Nanobody variants against a HEPN domain protein from Candidatus Falkowbacteria

A helical histidine stands out at this site on the HEPN domain-containing protein from Candidatus Falkowbacteria, with the CDR3 loop of the starting nanobody gathered around it. Nearby lie nonpolar helix side chains, several arginines and a loop bearing a serine. All structures described here, and all gains, losses and neutral results, were computational estimates rather than measurements.

Target sequence: MKTTKQQEINFLQIRSFLESVERRLKKAEQILKVDEQSGFQAAYEAMIRASLGFMLSFGRRPRSTVGHHKIIIEFVGQKFGNKYVSLIGSFDEMRKKRNKAIYEPFGTIGEKEAADAIKTAKEFIGIVYNHIRDKDRQPTLKI

Starting nanobody (VHH), 112 residues: EVQLVESGGGLVQAGGSLRLSCVASGIDVDELLLAWYRQPPGNERDWVATIFLGVTDYADSVKGRFTVSRDNAKNTLYLQMNSLEPEDTATYYCWDELTEIWGQGTLVTVSS

Co-folded model of the target and the binder:
Amino acid sequence: MKTTKQQEINFLQIRSFLESVERRLKKAEQILKVDEQSGFQAAYEAMIRASLGFMLSFGRRPRSTVGHHKIIIEFVGQKFGNKYVSLIGSFDEMRKKRNKAIYEPFGTIGEKEAADAIKTAKEFIGIVYNHIRDKDRQPTLKI
Amino acid sequence: EVQLVESGGGLVQAGGSLRLSCVASGIDVDELLLAWYRQPPGNERDWVATIFLGVTDYADSVKGRFTVSRDNAKNTLYLQMNSLEPEDTATYYCWDELTEIWGQGTLVTVSS
Repeated sequence: MKTTKQQEINFLQIRSFLESVERRLKKAEQILKVDEQSGFQAAYEAMIRASLGFMLSFGRRPRSTVGHHKIIIEFVGQKFGNKYVSLIGSFDEMRKKRNKAIYEPFGTIGEKEAADAIKTAKEFIGIVYNHIRDKDRQPTLKI
Repeated sequence: EVQLVESGGGLVQAGGSLRLSCVASGIDVDELLLAWYRQPPGNERDWVATIFLGVTDYADSVKGRFTVSRDNAKNTLYLQMNSLEPEDTATYYCWDELTEIWGQGTLVTVSS
């Protein structure tokens, strides 16, 4: 059988995972104070982690294939809809900046870029968290 | 920086067992999608197994013989390989979804 398995939704597990994402975002704020590049990377990683929890809330899990951050961002963008095109665009630009920083050892993330990354991450993760909380409270009466 | 280091490879007779380790540093192993891949000599890398939020998945060729697990205290991902066959001969790699970083690999040779 060649189908990707649909994972059963476990909202307690997803909520616990998102709580860890919030803790990592707070660490990213602290890291930013001493190292803008590391703070930027930590903010981006928190957003990717939130995106994985978001996918799981739809009963989906990523395929085990290489290089799929862009695909994860596209999934989130499709589900977020047109209202959030600018936010998802910022997320994808962060992916590109993170990739550039990995391959350019003397490239720097400036203070403004790192602060903007934290701000974007807070907005994005808040939207994901509210989505998970709202879905967890909805009854599944029409099965 | 972020690193994944595989170990535990070696020469083993067919039917034998081997346990591979992937030690992560710079990331927490319990919060990510982690996978094992293998590259048989002269071939491309093939997916072997994945763990995501405690849920595991396996390639059909290894189901029932291989088990992936993790030890959060040691920040280590394991691949337990049982009932090894010569076709399992490959360099085994650990891979992390978040950082998109590969380990350097550990060679497993299964003799008949």

Residues are numbered sequentially along each chain, not by an antibody scheme. Each variant made one swap in the parent, meaning the best design up to that point.

1. W95S replaced the binder's Trp95, a CDR3 residue that rested against target Val66. With this swap, predicted binding to the target stayed put. The serine found no lasting partner, and the binder's Glu97 and Glu100 lost their contacts with target His69, while its Leu53 gained one with Gln13. The large indole ring was apparently contributing little in this parent, which was left unchanged.

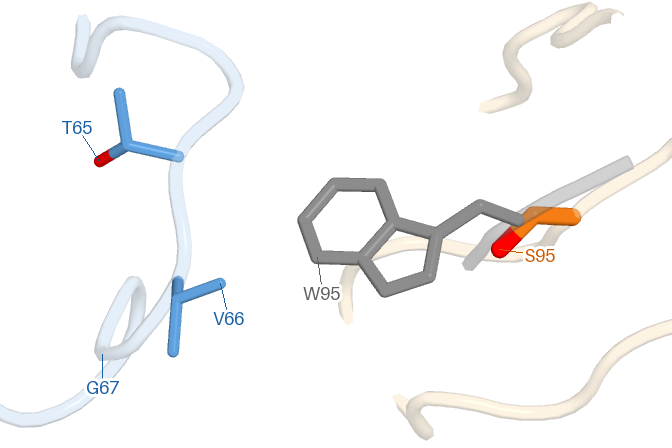
W95S near target Thr65, Val66 and Gly67, with the old side chain in gray, the new one in orange and target residues in blue. Dashes in these pictures mark polar contacts in a single prediction; some don't hold up in repeat predictions, and the text doesn't count them.

2. L98Y changed Leu98 of CDR3, which lay against target Ile48 and made a backbone hydrogen bond to His69. Edited this way, the binder was predicted to bind less strongly. No reliable model of the complex emerged, so the new contacts were unknown. A long, rigid aromatic side chain may have been a poor fit against the target's helices.

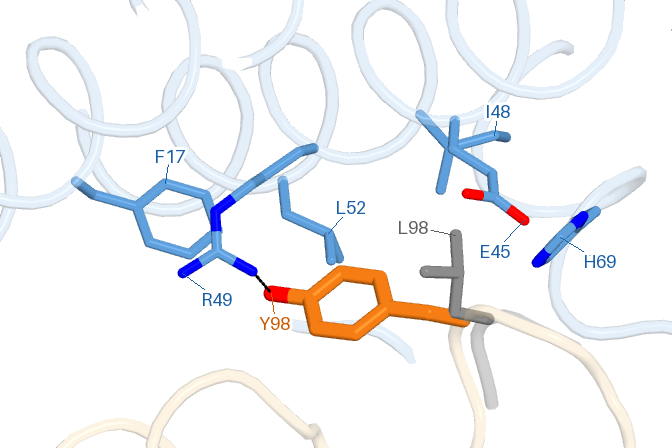
L98Y among target Ile48, Arg49, Leu52 and His69.

3. T99E altered the next CDR3 residue, Thr99, whose backbone was hydrogen-bonded to target Arg98. The computed verdict was a loss. The variant could not be placed on the target with confidence. Glutamate might have suited the arginine, but it also brought negative charge near target Glu45, which is one possible explanation.

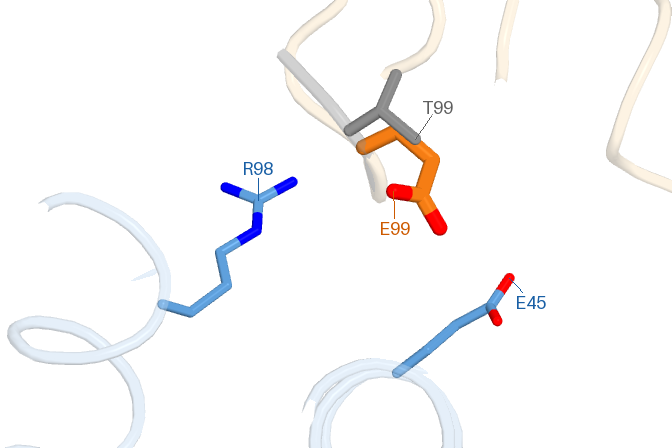
T99E beside target Glu45 and Arg98.

4. L98D put a short, acidic side chain in place of the binder's Leu98, the neighbor of target Ile48 and His69. Relative to the parent, predicted affinity was lowered. The binding geometry was again uncertain. Removing a carboxylate from water is costly, and aspartate probably could not replace the leucine's nonpolar contact with Ile48.

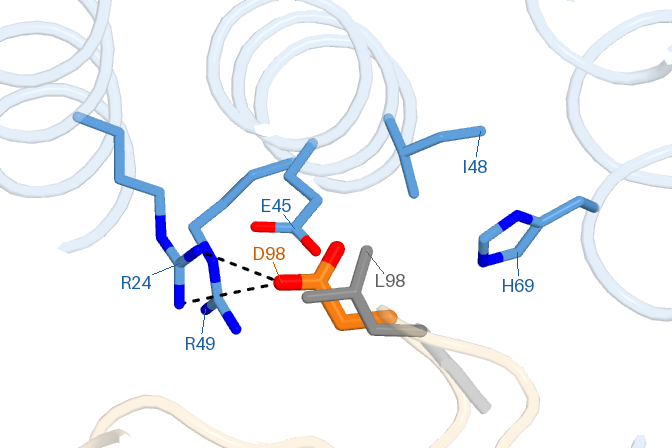
L98D among target Glu45, Ile48, Arg49 and His69.

5. L98I exchanged the same leucine, still against target Ile48 and bonded to His69, for its isomer. The predicted outcome for engagement of the target was a large improvement. Ile98 kept both interactions and also reached target Arg49 and Leu52. Elsewhere, the binder's Ile27, Leu33 and Leu53 settled against target Arg24, Leu52 and Gln13, respectively. Isoleucine branches closer to the backbone than leucine, and that shape probably seated the whole binding face more snugly. This variant became the parent.

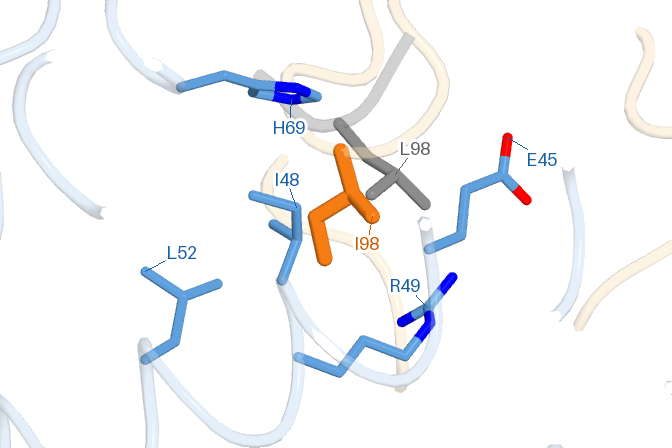
L98I among target Ile48, Arg49, Leu52 and His69.

6. D57E lengthened Asp57 of CDR2, which in the new parent touched target Lys5 and formed a salt bridge with it. The swap seemed unfavorable to binding in the prediction. Glu57 paired with target Arg61 instead, and the binder shifted, bringing its Phe52 onto target Pro62 and taking its Trp95 off His68. Since the charge was unchanged, the extra reach was the likely problem, and Asp57 was retained.

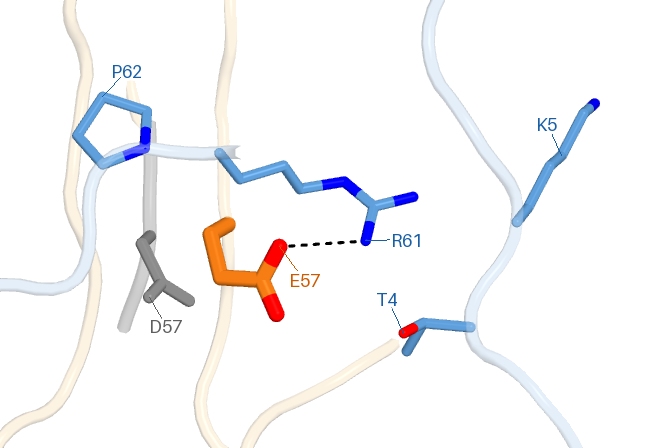
D57E near target Lys5, Arg61 and Pro62.

7. L33F enlarged Leu33 of CDR1, which touched target Leu52. With this swap, predicted binding went up. Phe33 kept that contact and extended to target Pro62, although the binder's Trp95 came away from His68. Aromatic rings sit well against proline, and this one probably filled a nonpolar gap that leucine could not span. The swap was carried forward with L98I.

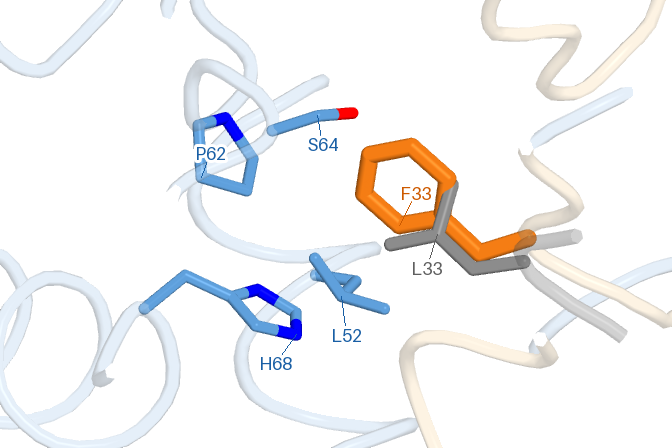
L33F among target Leu52, Pro62, Ser64 and His68.

8. V55K placed a positive charge at Val55 of CDR2, which lay against target Gln7 and made a backbone hydrogen bond to Arg61. The edited binder was expected to bind about as strongly as before. Lys55 preserved both interactions, while the binder's Thr50 gained contact with target Ser64 and its Asp57 a salt bridge with Arg61. A backbone bond needs no particular side chain, which may explain the tolerance. The parent kept valine.

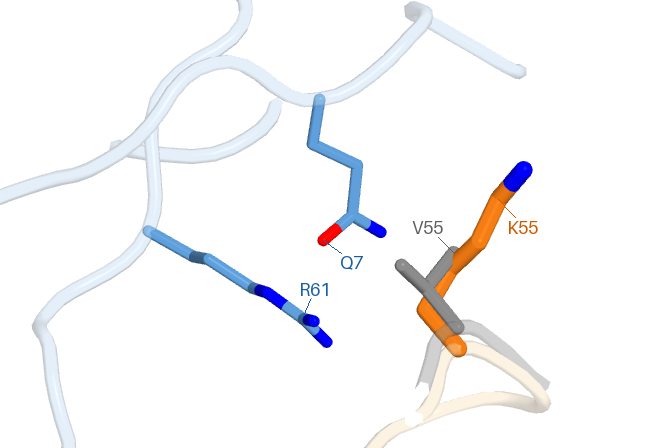
V55K beside target Gln7 and Arg61.

9. F33Y added a hydroxyl to the binder's Phe33, the ring against target Leu52 and Pro62. The computed verdict was neutral. Tyr33 held both contacts and formed a hydrogen bond to the Pro62 backbone, and the binder's Asp57 gained a salt bridge with target Arg61. However, its Val55 lost the backbone bond to Arg61, and its Glu97 let go of target Ser64. These gains and losses may have cancelled, and phenylalanine stayed.

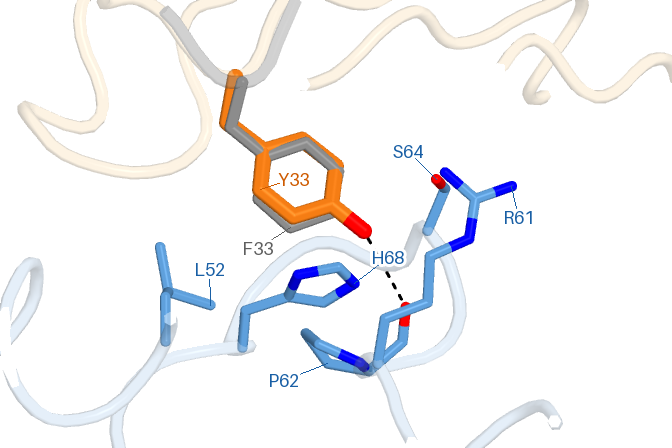
F33Y among target Leu52, Arg61, Pro62 and Ser64.

10. E100A trimmed Glu100 of CDR3, which rested against target His69 and formed a salt bridge with Arg98. Relative to the parent, predicted affinity was sharply lowered. The modelling no longer gave a dependable placement for the binder. Alanine has neither the charge nor the length of glutamate, so the result suggested that this side chain helped anchor CDR3, though it did not separate those two properties.

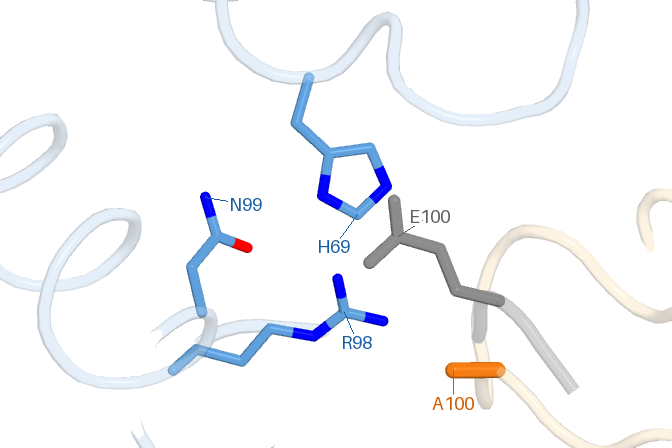
E100A near target His69, Arg98 and Asn99.

11. F33H substituted a smaller, more polar ring for the binder's Phe33, which spanned target Leu52 and Pro62. The predicted outcome for engagement of the target was a large loss. His33 touched Leu52 but no longer Pro62. The binder's Thr99 also left target Glu45, and new contacts from its Leu53 to Leu56 and its Trp95 to His68 did not compensate. Taken with the leucine and tyrosine results, this suggested a preference for a ring large and nonpolar enough to cover both target residues.

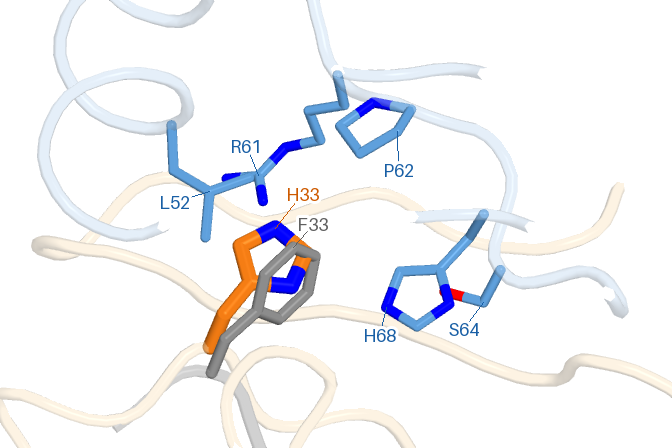
F33H among target Leu52, Pro62, Ser64 and His68.

12. D57Q replaced the binder's Asp57, the salt-bridge partner of target Lys5, with a longer, neutral amide. The swap seemed strongly unfavorable to predicted binding. Gln57 lay against target Arg61 without an ion pair. The binder also lost Glu31's salt bridge to target Arg23 and the backbone bonds from Val55 to Arg61 and Glu97 to His68, though its Tyr37 and Leu53 picked up target Ser64 and Leu56. Glutamate and glutamine both gave up Lys5, so short length and negative charge probably each mattered.

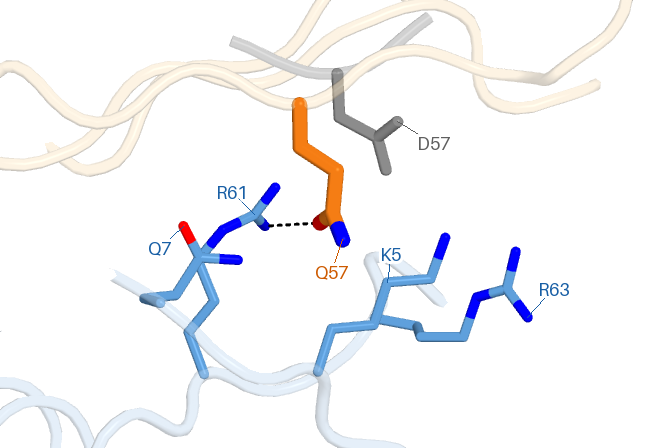
D57Q near target Lys5, Gln7, Arg61 and Arg63.

13. L53G removed the side chain of Leu53 in CDR2, which sat against target Gln13 and bonded to it through the backbone. With this swap, predicted binding went down. Gly53 only grazed target Gln7 and Gln13. The binder's Glu31 gained a hydrogen bond to target Ser20, but its Glu97 lost the backbone bond to His68 and its Thr99 left Glu45. Glycine probably buried too little surface, and it may also have loosened the loop.

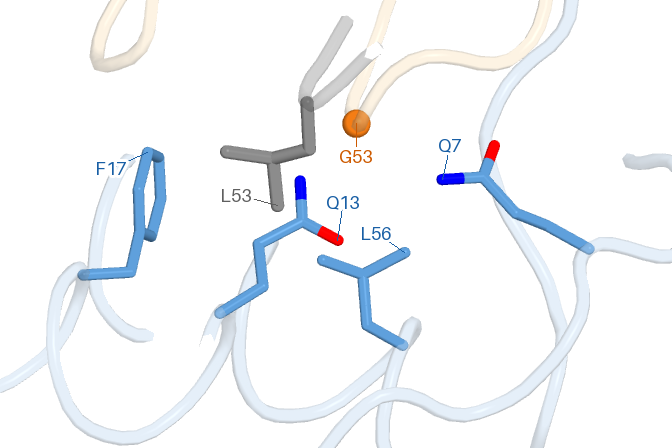
L53G near target Gln7, Gln13, Phe17 and Leu56.

14. E97L made Glu97 of CDR3 nonpolar. The glutamate had touched and hydrogen-bonded to target Ser64 and His68, with backbone bonds to His68 and His69. So edited, the binder was predicted to bind more strongly. Leu97 lay against target Pro62 and His68 and kept the backbone bond to His69. The binder's framework Trp47 gained a hydrogen bond to target Ser64, while its Thr99 left Glu45. The glutamate's hydrogen bonds may not have repaid the cost of burying its charge, a cost that leucine avoids. This variant became the parent.

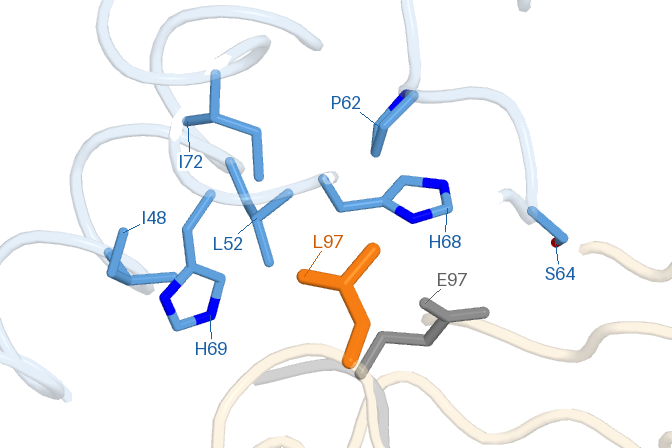
E97L among target Pro62, Ser64, His68 and His69.

15. G54D added an acid at Gly54 of CDR2, which had no consistent contact with the target. The computed verdict was neutral. Asp54 found no steady partner either, presumably because it faced solvent, and the swap was not kept.

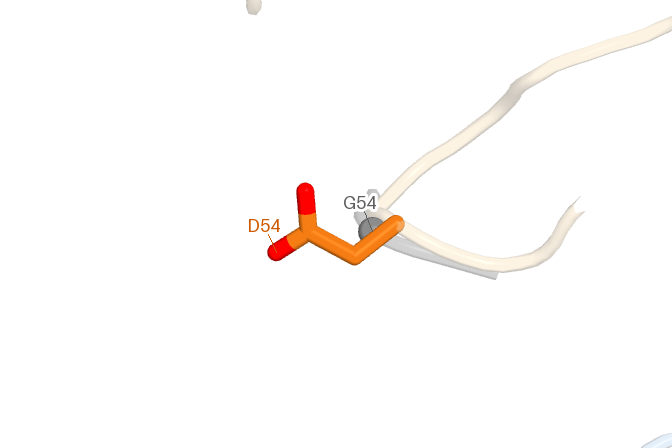
G54D, with no target residue close enough to be drawn.

16. I98Y put an aromatic ring at the binder's Ile98, by then nestled against target Glu45, Ile48, Arg49 and Leu52, with a backbone bond to His69. Relative to the parent, predicted affinity was greatly lowered. Tyr98 kept these interactions apart from Glu45 and added a backbone bond to target Arg98. Its neighbors were disturbed, however: the binder's Phe33 lost target Leu52, and its Leu97 traded Pro62 for contact with His69 and Ile72. The ring probably crowded the nonpolar cluster, consistent with the earlier tyrosine swap here.

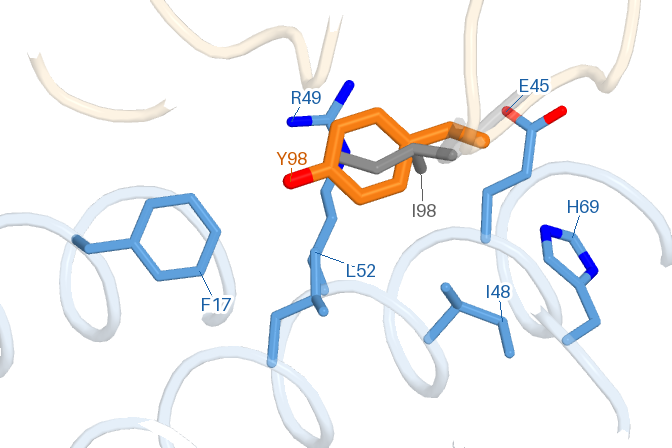
I98Y among target Glu45, Ile48, Arg49, Leu52 and His69.

17. I98L restored the starting residue in place of the binder's Ile98, which touched target Glu45, Ile48, Arg49 and Leu52 and bonded to His69. The predicted outcome for engagement of the target was a loss. Leu98 retained everything except Leu52, and the binder's Phe33 lost that contact too. Isoleucine thus outperformed leucine in both the early and late backgrounds, probably because its shape helped close the cluster around target Leu52.

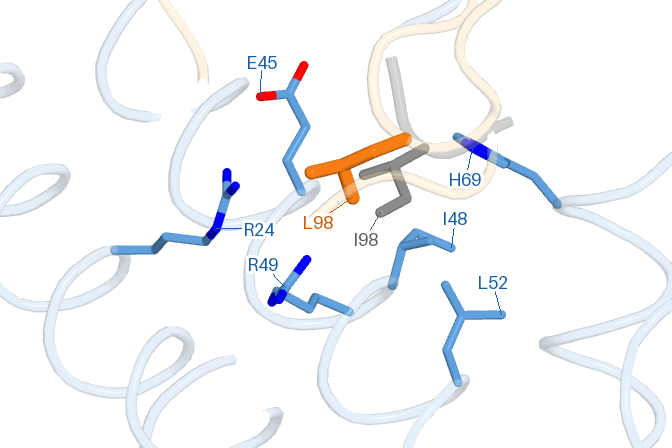
I98L among target Glu45, Ile48, Arg49, Leu52 and His69.

The best design overall was variant 14, carrying L33F+E97L+L98I. Its modelled interface was confident, and it was predicted to bind far better than the starting nanobody.

Final sequence: EVQLVESGGGLVQAGGSLRLSCVASGIDVDELFLAWYRQPPGNERDWVATIFLGVTDYADSVKGRFTVSRDNAKNTLYLQMNSLEPEDTATYYCWDLITEIWGQGTLVTVSS

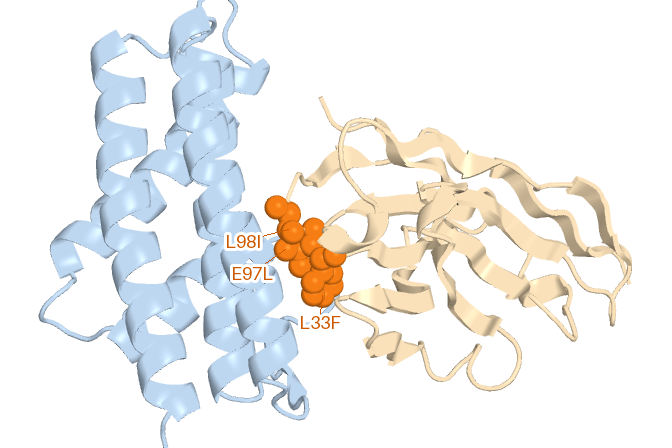
The final complex, with the target in pale blue, the binder in pale orange and the side chains changed by L33F+E97L+L98I as orange spheres.

For this target, the predictions favored a closely fitted nonpolar core. They preferred isoleucine at binder position 98, against target Ile48, Arg49 and Leu52, and phenylalanine or tyrosine at 33, spanning Leu52 and Pro62. Leucine was favored at 97, against Pro62 and His68, with the backbones of 97 and 98 bonded to His69.

Around that core, they favored the binder's Glu100 paired with target Arg98, its short Asp57 paired with Lys5, and its Leu53 against Gln13 and Phe17. Contacts from binder Glu31 to target Arg24, Phe52 to Leu52, and Trp47 and Thr50 to Ser64 appeared in both the starting and final models but were never tested. Binder positions 54, 55 and 95 each tolerated the one swap tried.

The predictions argued against tyrosine, aspartate or leucine at binder position 98, histidine at 33, glutamate at 99, a longer side chain at 57, and cutting back the side chains at 53 or 100.